# Reshaping a nanobody against a Chloroflexota cupin

The starting design was a 114-residue nanobody set against the strands and loops of a cupin domain-containing protein from Chloroflexota. All structures and binding effects here were computed, and none was tested experimentally.

Target sequence: MNDNNFLSSGMVDPVEMLPGVHRRTMVTTDDMMLVEITLDKGAVVPMHRHANHQVGYVISGEIELTIDGVVRVCKPGDSYAMPGNVDHRALAVTDCLVIDIFAPPREDYR

Starting nanobody: DVQLQESGGGLVQAGGSLRLSCAASGSINSMYIMGWWRQAPGKEREFVARIEIGRPPLLADSVKGRFTISIDSAENTLALQMNRLKPEDTAVYYCFAARYTLYWGQGTQVTVSS

Folding the sequences together gives this model.
């Protein structure tokens, strides 16, 4: 048993993975990793893909997502999914906070 | 790993021009996104311009029409042409590039005197 089953956002230092895009890698199990992402207005996560399945949820702000060529603006309470190896892109329409879950965990985010 | 080195900063009179260059140690054509941010003393850093692969360049509203961003693939450099400079453009200018890892340059000072 370890204390990593509980983690508050304030206990994790953010990592800037792109200009204006910060992650906080929160709790992780063998099969899933939960990540907090903040994006400054206008920040972009360029079109990319990864083998990990990803789902997410908008906590605050508005984020434009392109997933497999389909463009939508997601707002607080909206969710989204990027199955493994599907191309996706994000553009922060406002300052935003989202939660992303990866399965399996992103090793580069540990 | 990629190393980025800015050059071209300096002191210039208002209304003047400068061209900043950002030289990369690895292939700049392999990057998904590149661009420029700036930070004036006592202020938060500010977006200036970027190029995202497959999309047209984007400039911040405050510099649109005055600044141009470009890539010179032959020289493996990212450039920022700054025209009609204003005292408000005074800042340290940082280039960045990213594919899977974010790389920042060390910054170059631009000072615009009135």
């Amino acid at each position: 048993m370890n204390d990593n089953n509980f983690l508050s956002s304030g206990m994790v230092d953010p990592v800037e993975m792109l200009p204006g895009v910060h992650r906080r890698t929160m709790v992780t199990t063998d099969d899933m990793m939960l990540v907090e992402i903040t994006l400054d207005k206008g920040a972009v996560v360029p079109m990319h893909r990864h083998a990990n399945h990803q789902v997410g949820y908008v906590i605050s702000g508005e984020i434009e997502l392109t997933i497999d060529g389909v463009v939508r603006v997601c707002k607080p309470g909206d969710s989204y999914a990027m199955p493994g190896n599907v191309d996706h892109r994000a553009l922060a329409v406002t300052d935003c906070l989202v939660i992303d879950i990866f399965a399996p965990p992103r090793e580069d985010y540990r | 790993d990629v190393q980025l080195q800015e050059s071209g900063g300096g002191l210039v009179q208002a209304g003047g021009s400068l061209r900043l260059s950002c030289a990369a140690s690895g292939s700049i054509n392999s990057m998904y996104i590149m661009g420029w941010w700036r930070q004036a003393p006592g202020k938060e850093r500010e977006f200036v311009a970027r190029i995202e692969i497959g999309r047209p360049p984007l400039l911040a509203d405050s510099v649109k029409g005055r600044f141009t961003i470009s890539i010179d693939s032959a020289e493996n450099t990212l450039a920022l042409q700054m025209n009609r400079l204003k005292p408000e453009d005074t800042a340290v200018y940082y280039c960045f590039a990213a594919r899977y890892t974010l790389y920042w340059g060390q910054g170059t000072q631009v000072t615009v005197s009135s």

Numbering runs sequentially along each chain, without an antibody scheme. The binder gathered framework residues Trp37 and Trp104 and CDR3 residues Phe96 and Leu102 around the target's Pro19, while its Arg45 formed a salt bridge with target Glu16. Its other binding loops, CDR1 and CDR2, met a second patch formed by target Gly42, Val44, Pro46 and Arg89.

Each round was compared with the baseline, the best design up to that point.

## Round 1: tyrosine 32 to phenylalanine

Binder Tyr32, in CDR1, rested on target Pro46. With phenylalanine there, the binder was predicted to hold the target much as before. The new ring kept the contact, suggesting that the hydroxyl contributed little. The baseline retained tyrosine.

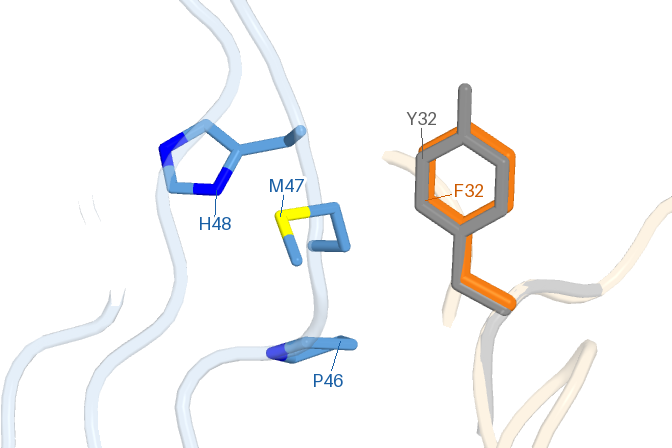
Tyrosine 32 to phenylalanine, with the old side chain gray, the new one orange, and target Pro46, Met47 and His48 blue. Only one of the repeated predictions is pictured each time, with dashes for its possible hydrogen bonds; the text counts only contacts that most of the models share.

## Round 2: arginine 55 to lysine, leucine 102 to glutamate

In CDR2, Arg55 touched target Arg89 despite their shared positive charge, while the binder's Leu102 lay along target Glu16, Met17, Leu18 and Pro19. Introducing both replacements gave looser predicted binding, and neither was kept. The variant had no reliable placement. Glutamate may have been unwelcome beside nonpolar residues and acidic Glu16, though its effect was not isolated.

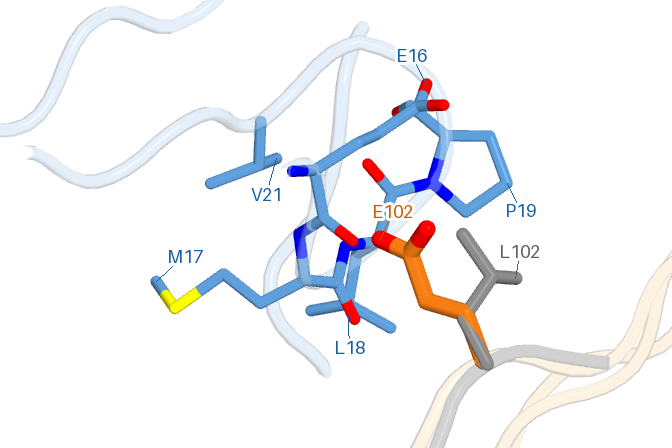
Leucine 102 to glutamate, laid onto the earlier pose beside target Glu16 through Pro19 and Val21.

## Round 3: arginine 50 to phenylalanine, arginine 55 to tyrosine

CDR2's Arg50 hydrogen-bonded to the backbone of target Gly42 and leaned on Val44. Like Arg55, it sat near target Arg89. For this doubly aromatic variant, binding was expected to fall below the baseline, which stood. Its position on the target was uncertain. Phenylalanine cannot donate that hydrogen bond, a loss that may have outweighed any relief from charge repulsion.

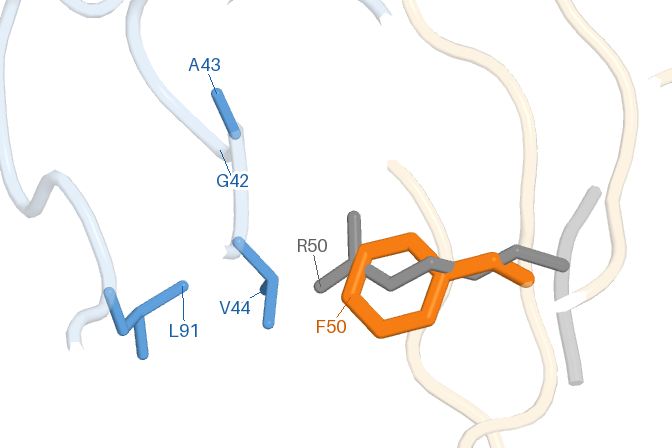
Arginine 50 to phenylalanine, with target Gly42, Ala43, Val44 and Leu91.

## Round 4: phenylalanine 96 to methionine

The ring of Phe96, in CDR3, pressed against target Pro19. With methionine, the binder was predicted to bind less avidly, so phenylalanine stayed. No dependable arrangement emerged, and whether the flexible chain fitted the proline poorly remained unclear.

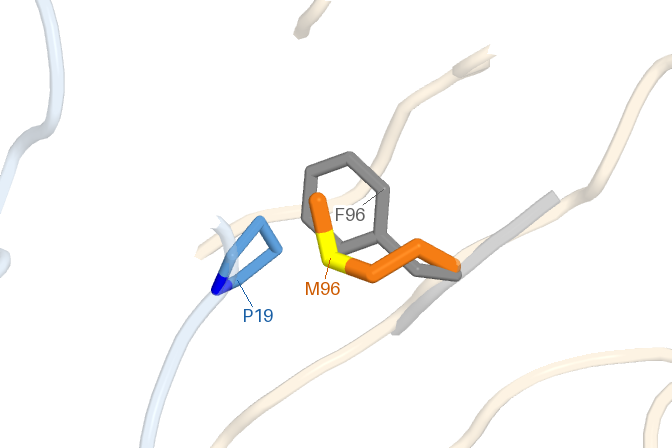
Phenylalanine 96 to methionine, overlaid on the earlier pose beside target Pro19.

## Round 5: phenylalanine 96 to asparagine

The same ring on target Pro19 next gave way to a small polar amide. This replacement produced far tighter modelled binding and entered the baseline.

Asn96 still touched Pro19, and binder Trp37 gained contacts with target Gly20, Asp40 and Ala43. Meanwhile, binder Tyr32 left target Pro46, and binder Glu52 stopped pressing on Arg89 but kept their salt bridge. The smaller residue plausibly let the framework settle closer to the target.

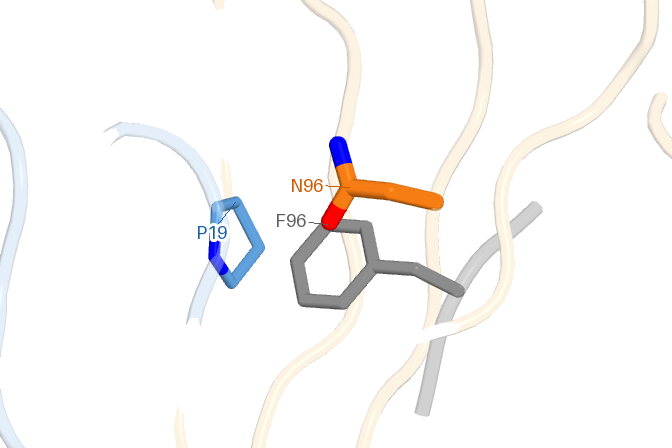
Phenylalanine 96 to asparagine, next to target Pro19.

## Round 6: arginine 55 to tryptophan, leucine 102 to phenylalanine

Aromatic rings replaced Arg55, beside target Arg89, and Leu102, along target Glu16 through Pro19. Binding was expected to drop far below the new baseline, and the pair was discarded. The binder could not be placed with confidence, and added bulk at either site may have interfered.

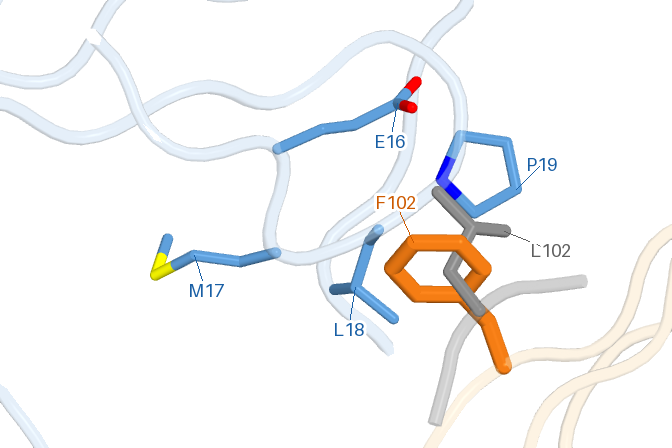
Leucine 102 to phenylalanine, with target Glu16 through Pro19.

## Round 7: isoleucine 33 to proline, leucine 102 to asparagine

CDR1's Ile33 now touched target Val44, while Leu102 still covered the target stretch ending at Pro19. With these replacements, the binder was predicted to bind far less avidly, and both were dropped. No clear binding geometry appeared. Proline could have distorted CDR1, or asparagine could have been too polar for leucine's site.

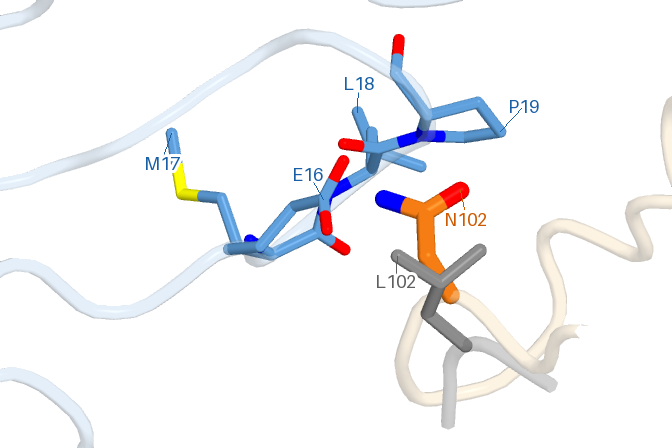
Leucine 102 to asparagine, laid onto the earlier pose along target Glu16 through Pro19.

## Round 8: glutamate 52 to threonine, arginine 55 to histidine

Glu52, in CDR2, contacted target Val44 and Pro46 and formed a salt bridge with Arg89, which binder Arg55 also touched. Changing both gave much looser computed binding, leaving the baseline in place. The new contacts were unresolved. Threonine cannot form the salt bridge, a likely cost, although histidine may have contributed.

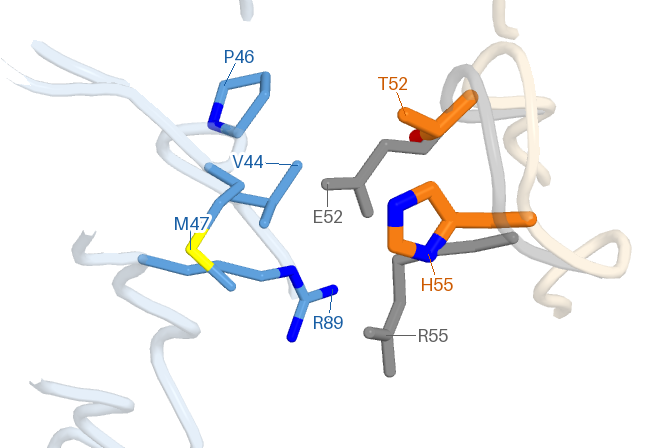
Glutamate 52 to threonine and arginine 55 to histidine, overlaid on the earlier pose with target Val44, Pro46, Met47 and Arg89.

## Round 9: asparagine 96 to serine

Binder Asn96, against target Pro19, was shortened to serine. Binding was expected to decrease sharply, so asparagine remained. The variant found no convincing pose. Being small and polar was evidently insufficient. Since phenylalanine and methionine also trailed it, asparagine's particular length and amide group may have mattered.

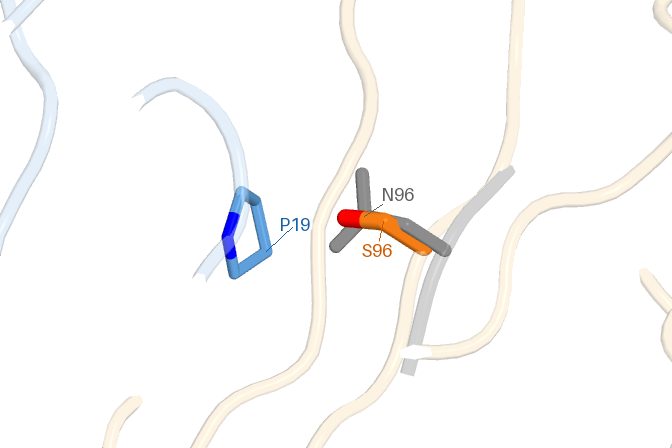
Asparagine 96 to serine, beside target Pro19.

## Round 10: leucine 102 to phenylalanine

This time Leu102, lying on target Glu16 through Pro19, was replaced alone. With phenylalanine, the binder was predicted to bind much less avidly, and leucine stayed. The model offered no trustworthy contacts, but this replacement could by itself have accounted for round 6. The site seemed to need leucine's shape as well as its nonpolar character.

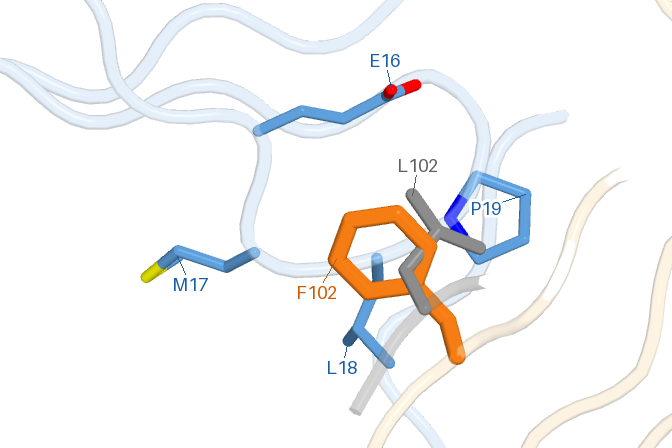
Leucine 102 to phenylalanine, alongside target Glu16, Met17, Leu18 and Pro19.

## Round 11: tyrosine 100 to glutamate

Tyr100, in CDR3, had no consistent contact with the target. Introducing glutamate gave tighter predicted binding, and it joined Asn96 in the baseline. Glu100 made no lasting contact either, but binder Ile33 now reached target Pro19. An indirect change in loop shape was possible, though the contacts did not establish a cause.

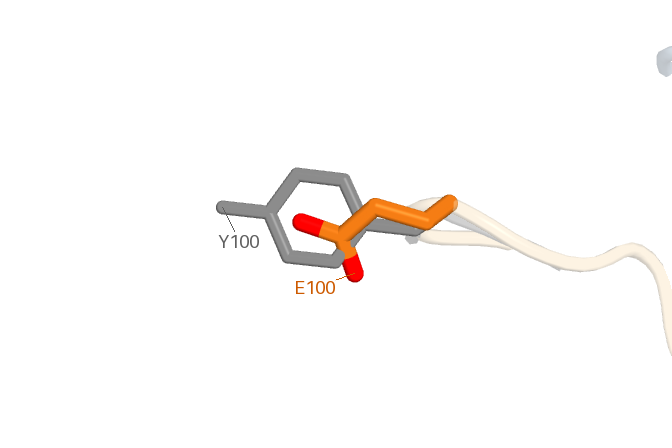
Tyrosine 100 to glutamate, with no target residue close enough to draw.

## Round 12: threonine 101 to proline

The neighbouring Thr101 also lacked a steady partner on the target. For the proline variant, binding was expected to fall steeply, and threonine was retained. The binder's placement became uncertain. Proline restricts the backbone and removes its amide hydrogen, which may have disturbed CDR3 right beside Leu102.

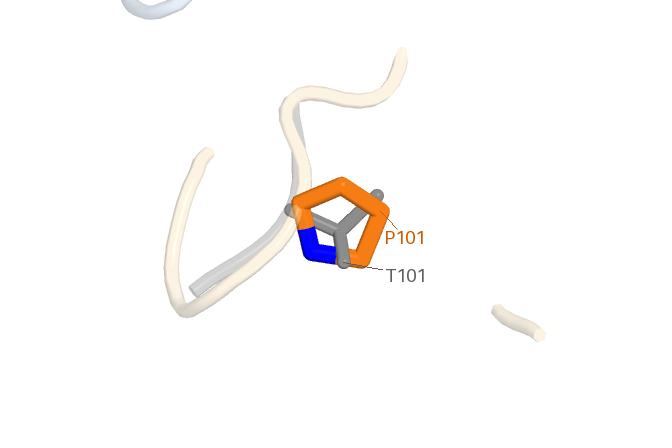
Threonine 101 to proline, with no target residue near enough to show.

## Round 13: isoleucine 33 to valine, leucine 58 to alanine

Binder Ile33 rested on target Pro19, whereas Leu58, in CDR2, had no regular target contact. With both trimmed, the binder was predicted to bind more avidly, and the pair was carried forward. Val33 touched both Pro19 and Pro46, while Ala58 still had no steady partner. Valine may have fitted better between the prolines, but neither replacement was tested alone.

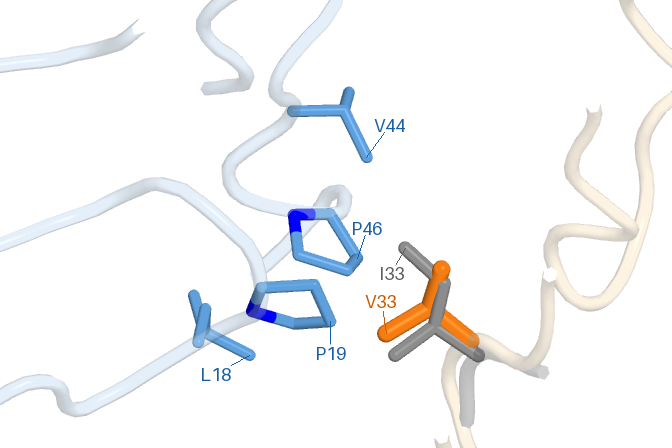
Isoleucine 33 to valine, among target Leu18, Pro19, Val44 and Pro46.

## Round 14: isoleucine 53 to arginine, threonine 101 to proline

Neither Ile53 in CDR2 nor Thr101 in CDR3 consistently touched the target. Replacing them gave far looser modelled binding, and the baseline held. The new residues made no stable contacts that would explain the loss. Given round 12, proline was a sufficient suspect, leaving arginine's effect unknown.

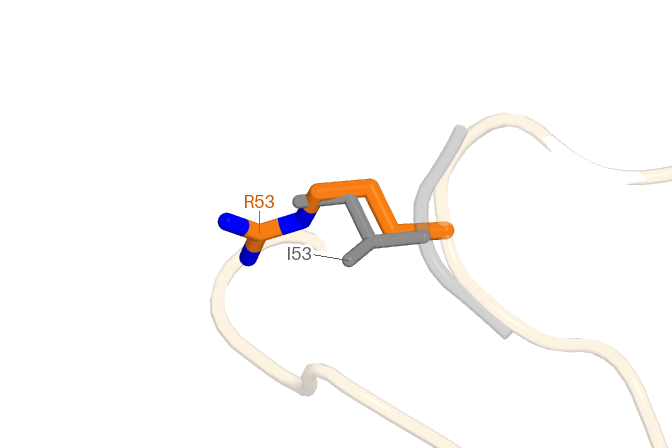
Isoleucine 53 to arginine, with no target residue within drawing range.

## Round 15: arginine 50 to phenylalanine, leucine 102 to tyrosine

Binder Arg50 still engaged target Gly42 and Val44, and Leu102 spanned target Glu16 through Pro19. With both made aromatic, binding was expected to decrease greatly, and the variant was set aside. It had no reliable pose. A lost hydrogen bond and another ring at position 102 were both plausible causes.

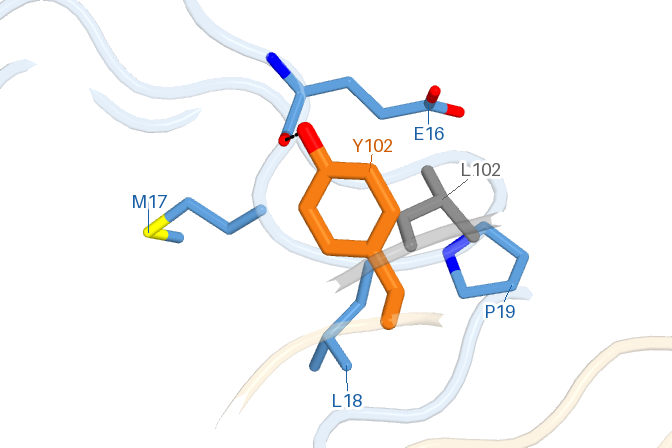
Leucine 102 to tyrosine, beside target Glu16 through Pro19.

## Round 16: arginine 55 to aspartate

This replacement reversed the charge of binder Arg55, which lay against the positive target Arg89. With aspartate, the binder was predicted to bind less avidly, so arginine stayed. Asp55 did form a salt bridge with Arg89, so charge pairing did not explain the result. Losing the long arginine's packing may have cost more than the bridge returned.

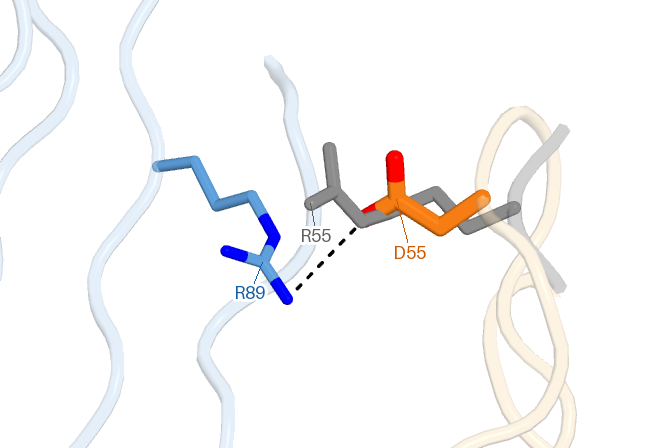
Arginine 55 to aspartate, with target Arg89.

## The resulting design

The best design came from round 13. It combined isoleucine 33 to valine, leucine 58 to alanine, phenylalanine 96 to asparagine and tyrosine 100 to glutamate. Its interface was modelled with confidence, and its predicted binding was far stronger than at the start.

Final nanobody: DVQLQESGGGLVQAGGSLRLSCAASGSINSMYVMGWWRQAPGKEREFVARIEIGRPPALADSVKGRFTISIDSAENTLALQMNRLKPEDTAVYYCNAARETLYWGQGTQVTVSS

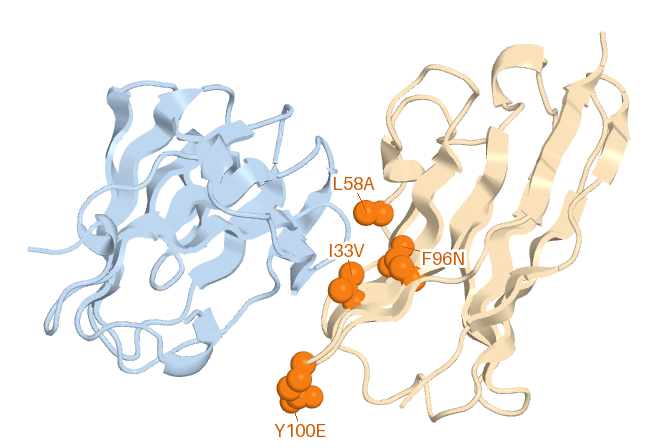
The final complex, with the target pale blue, the binder pale orange, and side chains that differ from the start as orange spheres.

## What this target wants from a binder

The predictions favored a close fit around target Pro19, with asparagine at binder position 96, leucine at 102, and the untouched framework tryptophans at 37 and 104. A compact valine at 33, introduced with alanine at 58, linked Pro19 to Pro46. Glutamate at 100 appeared to help indirectly.

Around that core, the favored design kept binder Arg45 paired with target Glu16, Arg50 bonded to the backbone of target Gly42, and Glu52 and Arg55 against target Arg89.

The predictions argued against phenylalanine at 102, methionine or serine at 96, proline at 101, and aspartate at 55 despite its salt bridge. Polar residues or tyrosine at 102 and the removal of Arg50 or Glu52 also fared poorly, though these were tried only alongside other replacements.